# A nanobody against a PqqD family protein

The starting design is a nanobody that sets all three of its CDR loops against a PqqD family protein from Sphingomonas sp.

Target: MPLLGRPGTTREGRNRMLALSSRVVRAHEPLSTEVHGETIMMDSQLGRYVNLDGVATAIWRELAEPIDVATLCDRLQARYAGDSETIRRDVLAFAAQLIENGLVRELD

Starting design: QVQLVESGGGLVQPRGSLRLSCAASGFIFFGPSMSWYRQAPGKEREMVSTIENLLGITNYSDSVKGRFTISRDNAKNTVYLHMNSLKPEDTAVYYCNANIVPPNPWGQGTQVTVSS

A model of the two together, with the target as the first chain:
Amino acid sequence: MPLLGRPGTTREGRNRMLALSSRVVRAHEPLSTEVHGETIMMDSQLGRYVNLDGVATAIWRELAEPIDVATLCDRLQARYAGDSETIRRDVLAFAAQLIENGLVRELD
Amino acid sequence: QVQLVESGGGLVQPRGSLRLSCAASGFIFFGPSMSWYRQAPGKEREMVSTIENLLGITNYSDSVKGRFTISRDNAKNTVYLHMNSLKPEDTAVYYCNANIVPPNPWGQGTQVTVSS
């Protein structure tokens, strides 16, 4: 079964981002620690420390197991005060950055 | 490496307003939480405000709540501190900081002076 690559194009040929139906998971487990709800990790592929703020840390915890982006957004909306459009936009953008940097992968 | 440049300080009368800017560059793929600190002469540097990159969650010290507002502009990689109802005790050098490991060196900051 081939792994999914980048998000596909729509019929209009312009959607380059993950969709809410996309399933995502950590691609590997870098060495990491949490300090006051924020994450410090060392990713050998990047050769640098990665610092996740409180919300990013919460997302990273959820990515230990496969999850669709819509479910991830629902969990964040239950936990944080914020409108659903802001949550969807930020989570999709953050997940895409994690995929681009090899920390997260998209599943079928 | 992260570069942070503060600007927007100046001399202002009591009850006046200023907007400080913190231009950031050098992050790999997204920024950490960002903070404003201040240091008045003879005092320790103190936290003023913090904003998380995701969802824009903010926090304020008690001394500035209701008067200061932190915000961000992702397109410009810039964090702002909107200061209203300024008081002489707000006089300080203001610094921005990224909450990263290893810590960034402090920059030169931007001076805010509220006349008495």

Numbering is sequential along each chain and follows no antibody scheme. Nothing here is measured: structures and outcomes alike are computed predictions.

In the binder's CDR1, F29 and F30 lie on a largely hydrophobic surface that includes target V50, L52, F94 and L98. CDR2 places L54, L55 and I57 around target V55, with L55 reaching target Y80, I87 and D90. In CDR3, I100 and V101 meet the target's strands at N51 and I40. Each new design mutates the best binder so far, called the reference, and is compared with it.

## The loops around target N51, D53 and V55

The first design carries E52D in CDR2, and the predicted outcome is a loss of affinity. Binder E52 sits near the like charges of target E38 and D53, but also hydrogen-bonds to the backbone of target V55. Aspartate keeps the charge on a shorter arm, which may hold it in a less comfortable place. The mutant has no reliable pose in which to check this, and the starting design remains the reference.

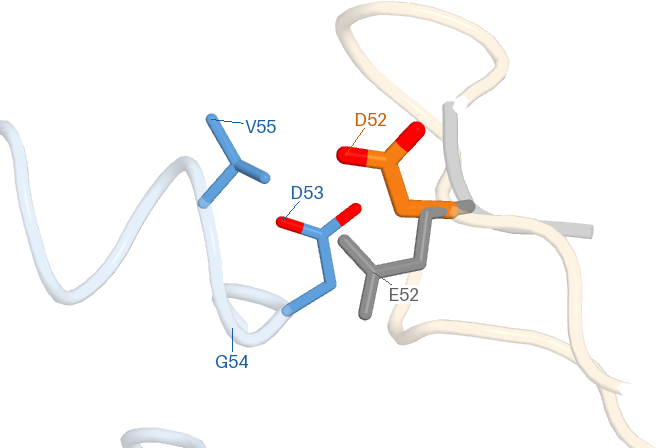
E52D beside target D53, G54 and V55, with the old side chain gray, the new one orange and target residues blue. Throughout, dashed lines are the polar contacts of just the one model drawn; a bond that most other predictions lack is treated as absent in the text.

With G31A in CDR1, predicted binding improves. The glycine has no consistent partner, the alanine only grazes target L4 and D53, and binder F29 stops packing against target Q97, so contacts hardly explain the gain. One possibility is that replacing a flexible glycine steadies the loop. G31A is carried forward.

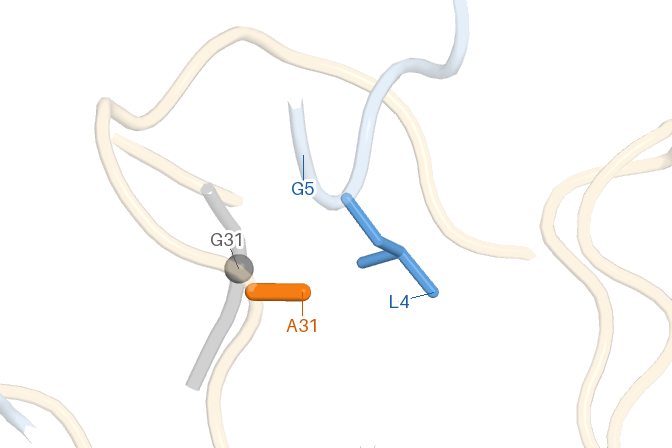
G31A with target L4 and G5.

For P32W+I57W, the model expects binding to fall sharply. In the reference, P32 of CDR1 has no steady contact, and I57 of CDR2 only brushes target V55 and Y80. With both tryptophans, the binder can no longer be placed with confidence. The large rings may not fit, but either mutation could be responsible, and both are dropped.

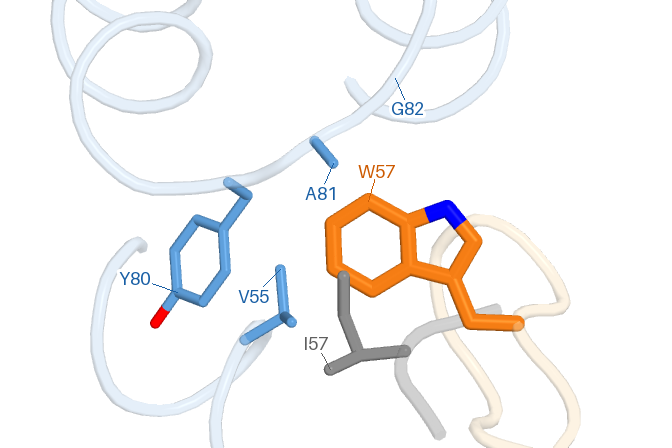
I57W with target V55, Y80, A81 and G82.

N53S+V101L, in CDR2 and CDR3, has a neutral influence on predicted binding. Binder S53 keeps the backbone hydrogen bond to target D53, while L101 still rests on target I40 and bonds to N51, though it loses target Y49. CDR1 also adjusts: A31 gains backbone bonds with target N51 and D53 and contact with F94, as binder F30 leaves target L52 and F94. These changes may offset one another, and neither mutation is kept.

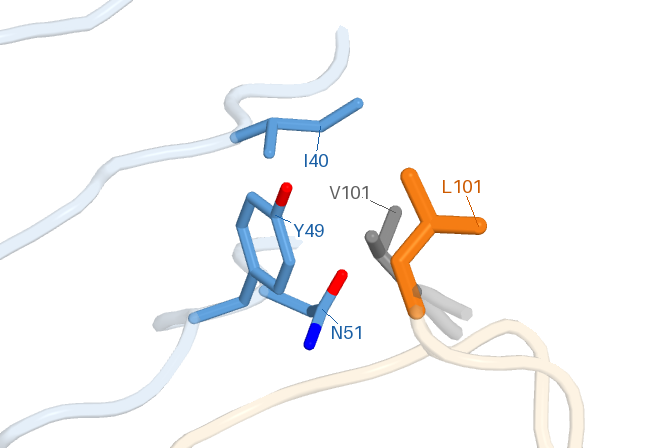
V101L with target I40, Y49 and N51.

Following P32V+N53S, modelled binding is greatly enhanced. Binder V32 lies against target N51, where proline had no steady contact, and S53 adds a side-chain hydrogen bond to its backbone bond with target D53. The pose shifts, bringing binder I28 onto target R48 and V50, and binder A31 onto target L52. Meanwhile binder F29 loses target R48 and Q97, and F30 loses target V50.

A serine hydroxyl is a good partner for a carboxylate, and removing proline may let CDR1 settle along the target's strand. N53S brings no gain alongside V101L, which suggests that V32 matters, but neither mutation is tested alone. The pair joins G31A in the new reference.

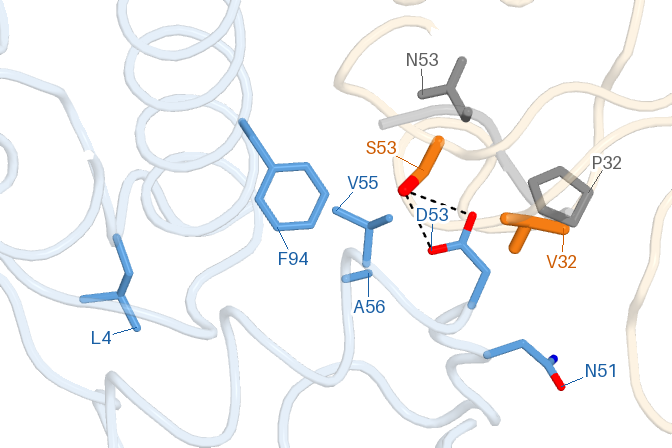
P32V+N53S with target residues including N51, D53, V55 and F94.

## The patch at target Y80, I87 and D90

The binder with S33G+L55I should bind about as avidly as the reference. In CDR1, glycine gives up the serine's packing against target D53 but retains the backbone hydrogen bond. In CDR2, isoleucine covers target V55, Y80 and I87 as leucine does, and still bonds to target D90 without packing against it. Binder E52 gains a hydrogen bond to the backbone of target V55, and binder I57 also meets that residue, perhaps making up for the losses. The reference stays.

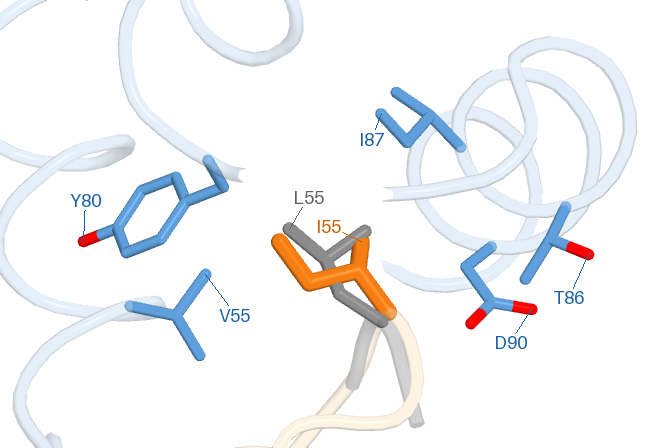
L55I among target V55, Y80, I87 and D90.

For L55D, the predicted outcome is a large loss of affinity. Binder L55 nestles among target V55, Y80, I87 and D90, whereas the aspartate design has no dependable pose. The likely cost is twofold: a charge must shed water to enter a hydrophobic patch, and once there it faces the like charge of target D90.

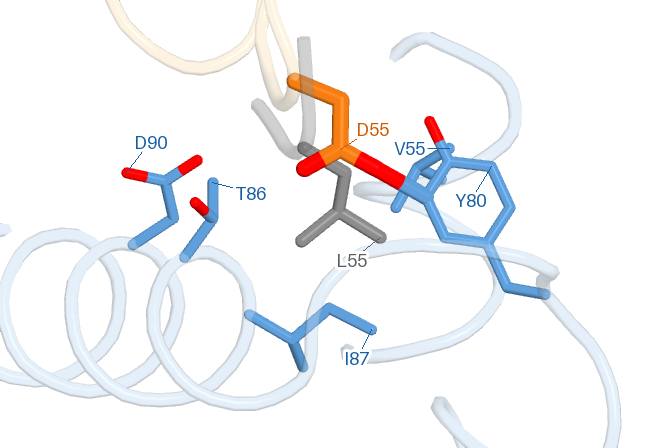
L55D among target V55, Y80, I87 and D90.

Under L55G, predicted binding is impaired. Glycine keeps the backbone bond to target D90 and adds one with target A81, but all of the leucine's packing disappears. Taken together, the variants at binder position 55 suggest that this patch needs hydrophobic bulk, and that leaving it empty costs less than offering it a negative charge. The reference keeps L55.

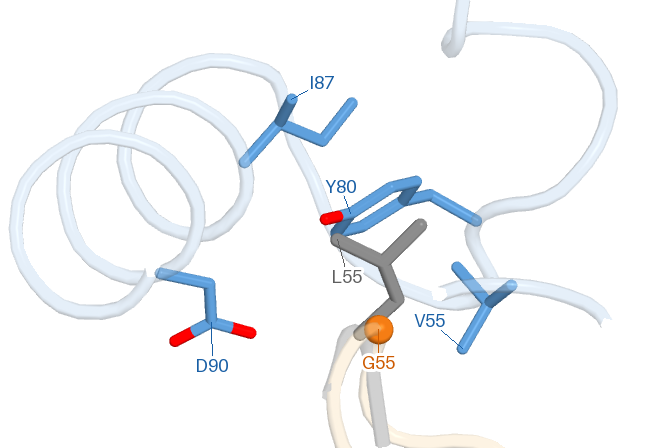
L55G with target V55, Y80, I87 and D90.

## The target's strands and the neighbouring helices

For I100T in CDR3, the model expects binding to hold. Isoleucine and threonine both lean on target N51. Both branch at the beta carbon, and against a polar partner that shared shape may be enough. With no gain, the mutation is not adopted.

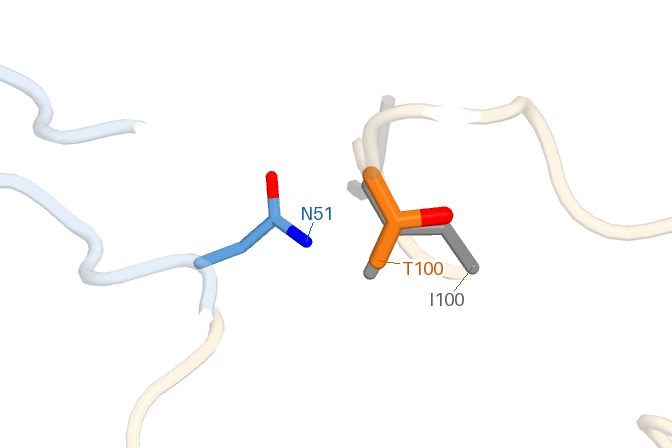
I100T beside target N51.

L54R, within CDR2, is predicted to disfavor binding. Binder L54 sits against the target's helices at V55, I59, D90, V91 and F94. Arginine keeps most of these contacts, trades target V91 for A56 and forms a salt bridge with target D90, while binder I57 loses target Y80. The salt bridge apparently does not repay the cost of bringing a charged group into a mostly nonpolar site, and L54 stays.

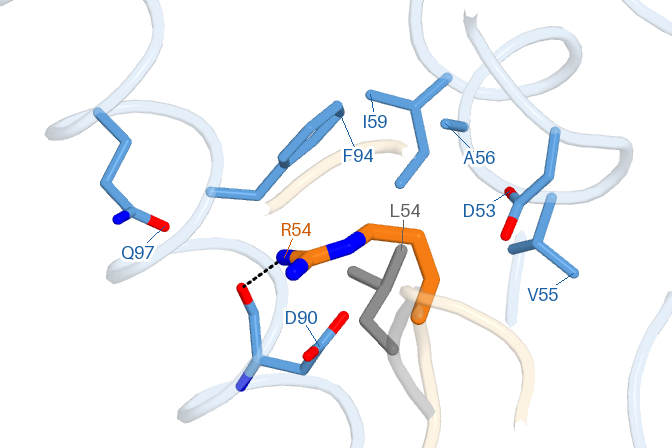
L54R among target V55, A56, I59, D90 and F94.

Following A31L in CDR1, computed binding is essentially unaltered. In the current reference, A31 touches target L52 and F94 and pairs its backbone with that of target D53. Leucine does the same, while binder I28 slips off target R48. There seems to be room for a larger side chain, but the added bulk finds no new partner, so alanine is retained.

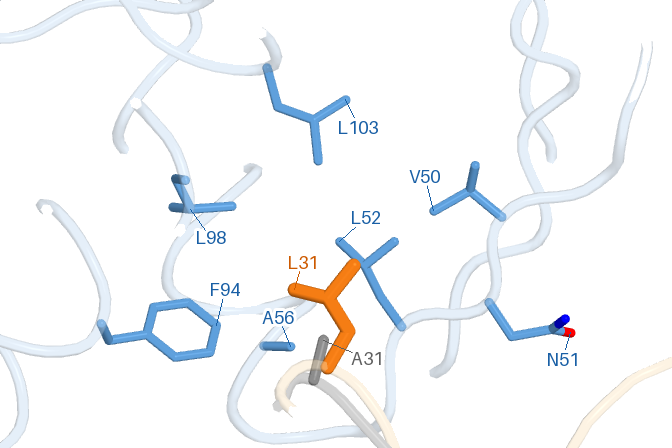
A31L with target residues including L52, F94 and L98.

## Target D53, E38 and the strand surface

The binder with E52G is expected to bind about as tightly as the reference. Here binder E52 rests on target V55, close to the negative charge of target D53, which glycine only skims. Binder S33 also exchanges its backbone bond and packing with target D53 for a side-chain bond. Lost packing and relieved repulsion may cancel. Glutamate thus looks dispensable, and the E52D loss in the starting design may reflect a badly placed charge. E52 remains in the reference.

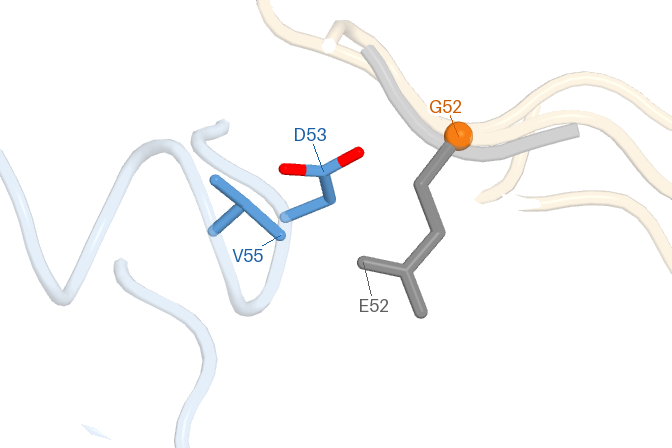
E52G beside target D53 and V55.

For V101I in CDR3, the prediction is no real change in affinity. Like valine, isoleucine touches target I40 and hydrogen-bonds through its backbone to target N51. The extra carbon reaches nothing new, and the reference is unchanged.

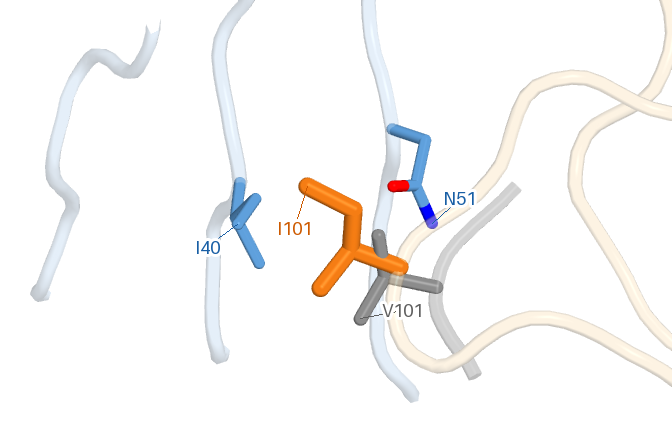
V101I beside target I40 and N51.

With S33R in CDR1, predicted binding is preserved. Arginine keeps the serine's backbone bond and packing with target D53 and adds a salt bridge to target E38. A positive charge suits this acidic spot, but the cost of desolvating and ordering a long side chain may absorb the benefit. The mutation is not carried forward.

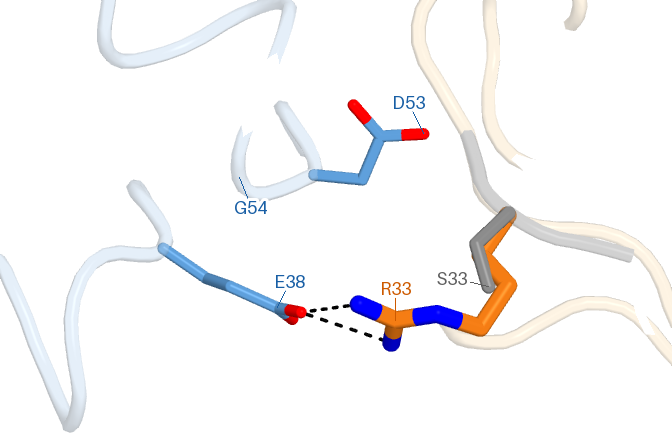
S33R with target E38, D53 and G54.

For V101A, the model expects binding to hold steady. Even alanine reaches target I40 and keeps the backbone bond to target N51. Since both larger and smaller side chains are tolerated, binder position 101 probably contributes mostly through its main chain. Valine stays.

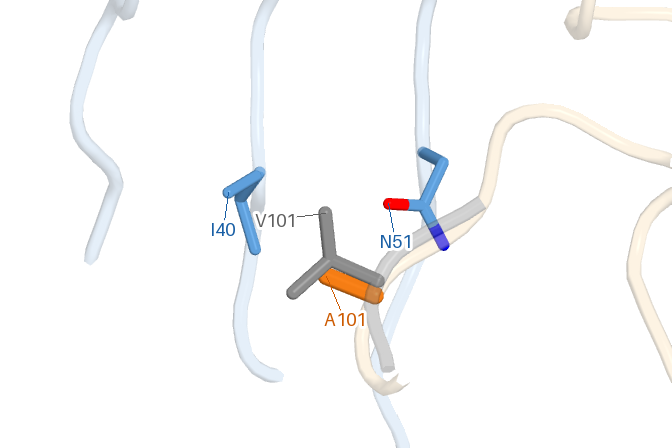
V101A beside target I40 and N51.

I28V, within CDR1, has a neutral influence on modelled binding. Isoleucine spans target R48 and V50, whereas the shorter valine reaches only V50. The contact with target R48 therefore seems to be worth little, as A31L also suggests. The reference keeps I28.

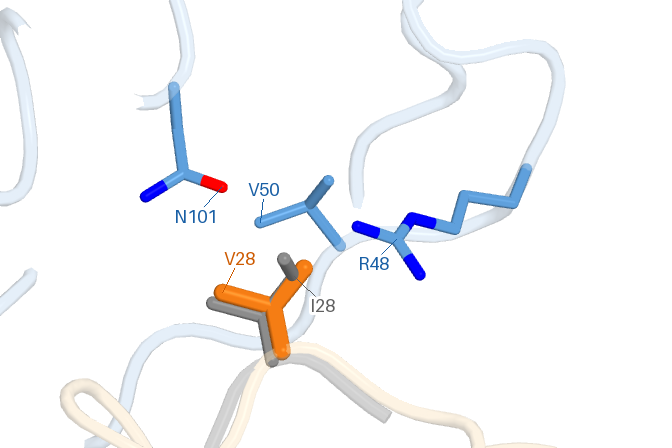
I28V with target R48, V50 and N101.

Following S53G in CDR2, predicted binding is greatly reduced. The backbone bond to target D53 survives, but the hydroxyl's bond is gone. The effects spread to CDR1, where I28 leaves target R48 and V50, and F30 trades target L98 for A93. The serine may help hold the whole pose, through its hydrogen bond or by keeping CDR2 less flexible than glycine does. S53 is retained.

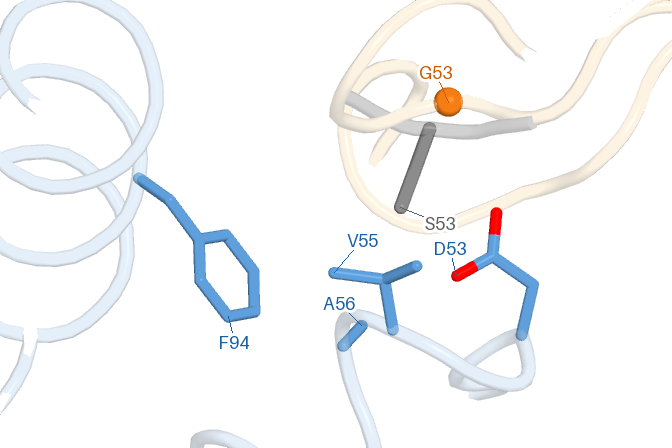
S53G with target D53, V55, A56 and F94.

## The interface as a whole

The best design is G31A+P32V+N53S. Its interface is modelled with confidence, and it is predicted to bind far better than the starting design.

Final design: QVQLVESGGGLVQPRGSLRLSCAASGFIFFAVSMSWYRQAPGKEREMVSTIESLLGITNYSDSVKGRFTISRDNAKNTVYLHMNSLKPEDTAVYYCNANIVPPNPWGQGTQVTVSS

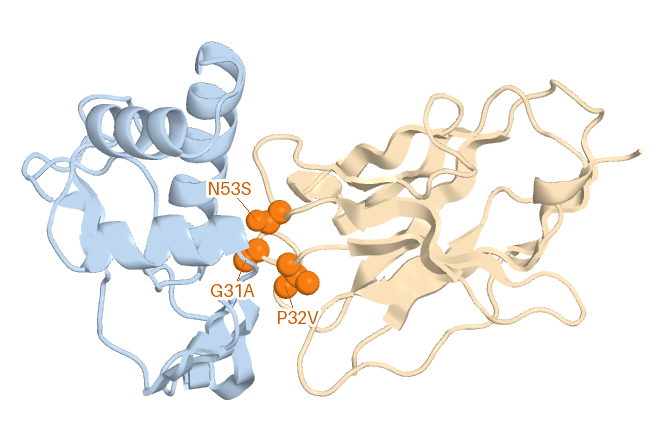
The final complex, with the target pale blue, the binder pale orange and the side chains of G31A+P32V+N53S as orange spheres.

The predictions favor a binder that combines hydrogen bonds around target D53 with hydrophobic packing on the nearby helices. Binder positions 31, 33 and 53 all bond to target D53 through their backbones. Position 31 does better with alanine than with glycine and also accepts leucine. Valine at 32 and serine at 53 are favored as a pair, the valine lying on target N51 and the serine offering its hydroxyl to target D53.

Against the helices, the predictions favor aliphatic side chains in CDR2: leucine at 54, and leucine or probably isoleucine at 55. Binder F30 covers target F94, Q97 and L98, though no mutation tests its importance. Binder positions 28, 33, 100 and 101 tolerate the substitutions tried without gaining from them.

The changes predicted to hurt the binder are arginine at 54, aspartate at 52 or 55, glycine at 53 or 55, and tryptophans at 32 and 57 together. Neither new salt bridge improves predicted binding, so the target's acidic residues are a poor reason to give up hydrophobic packing.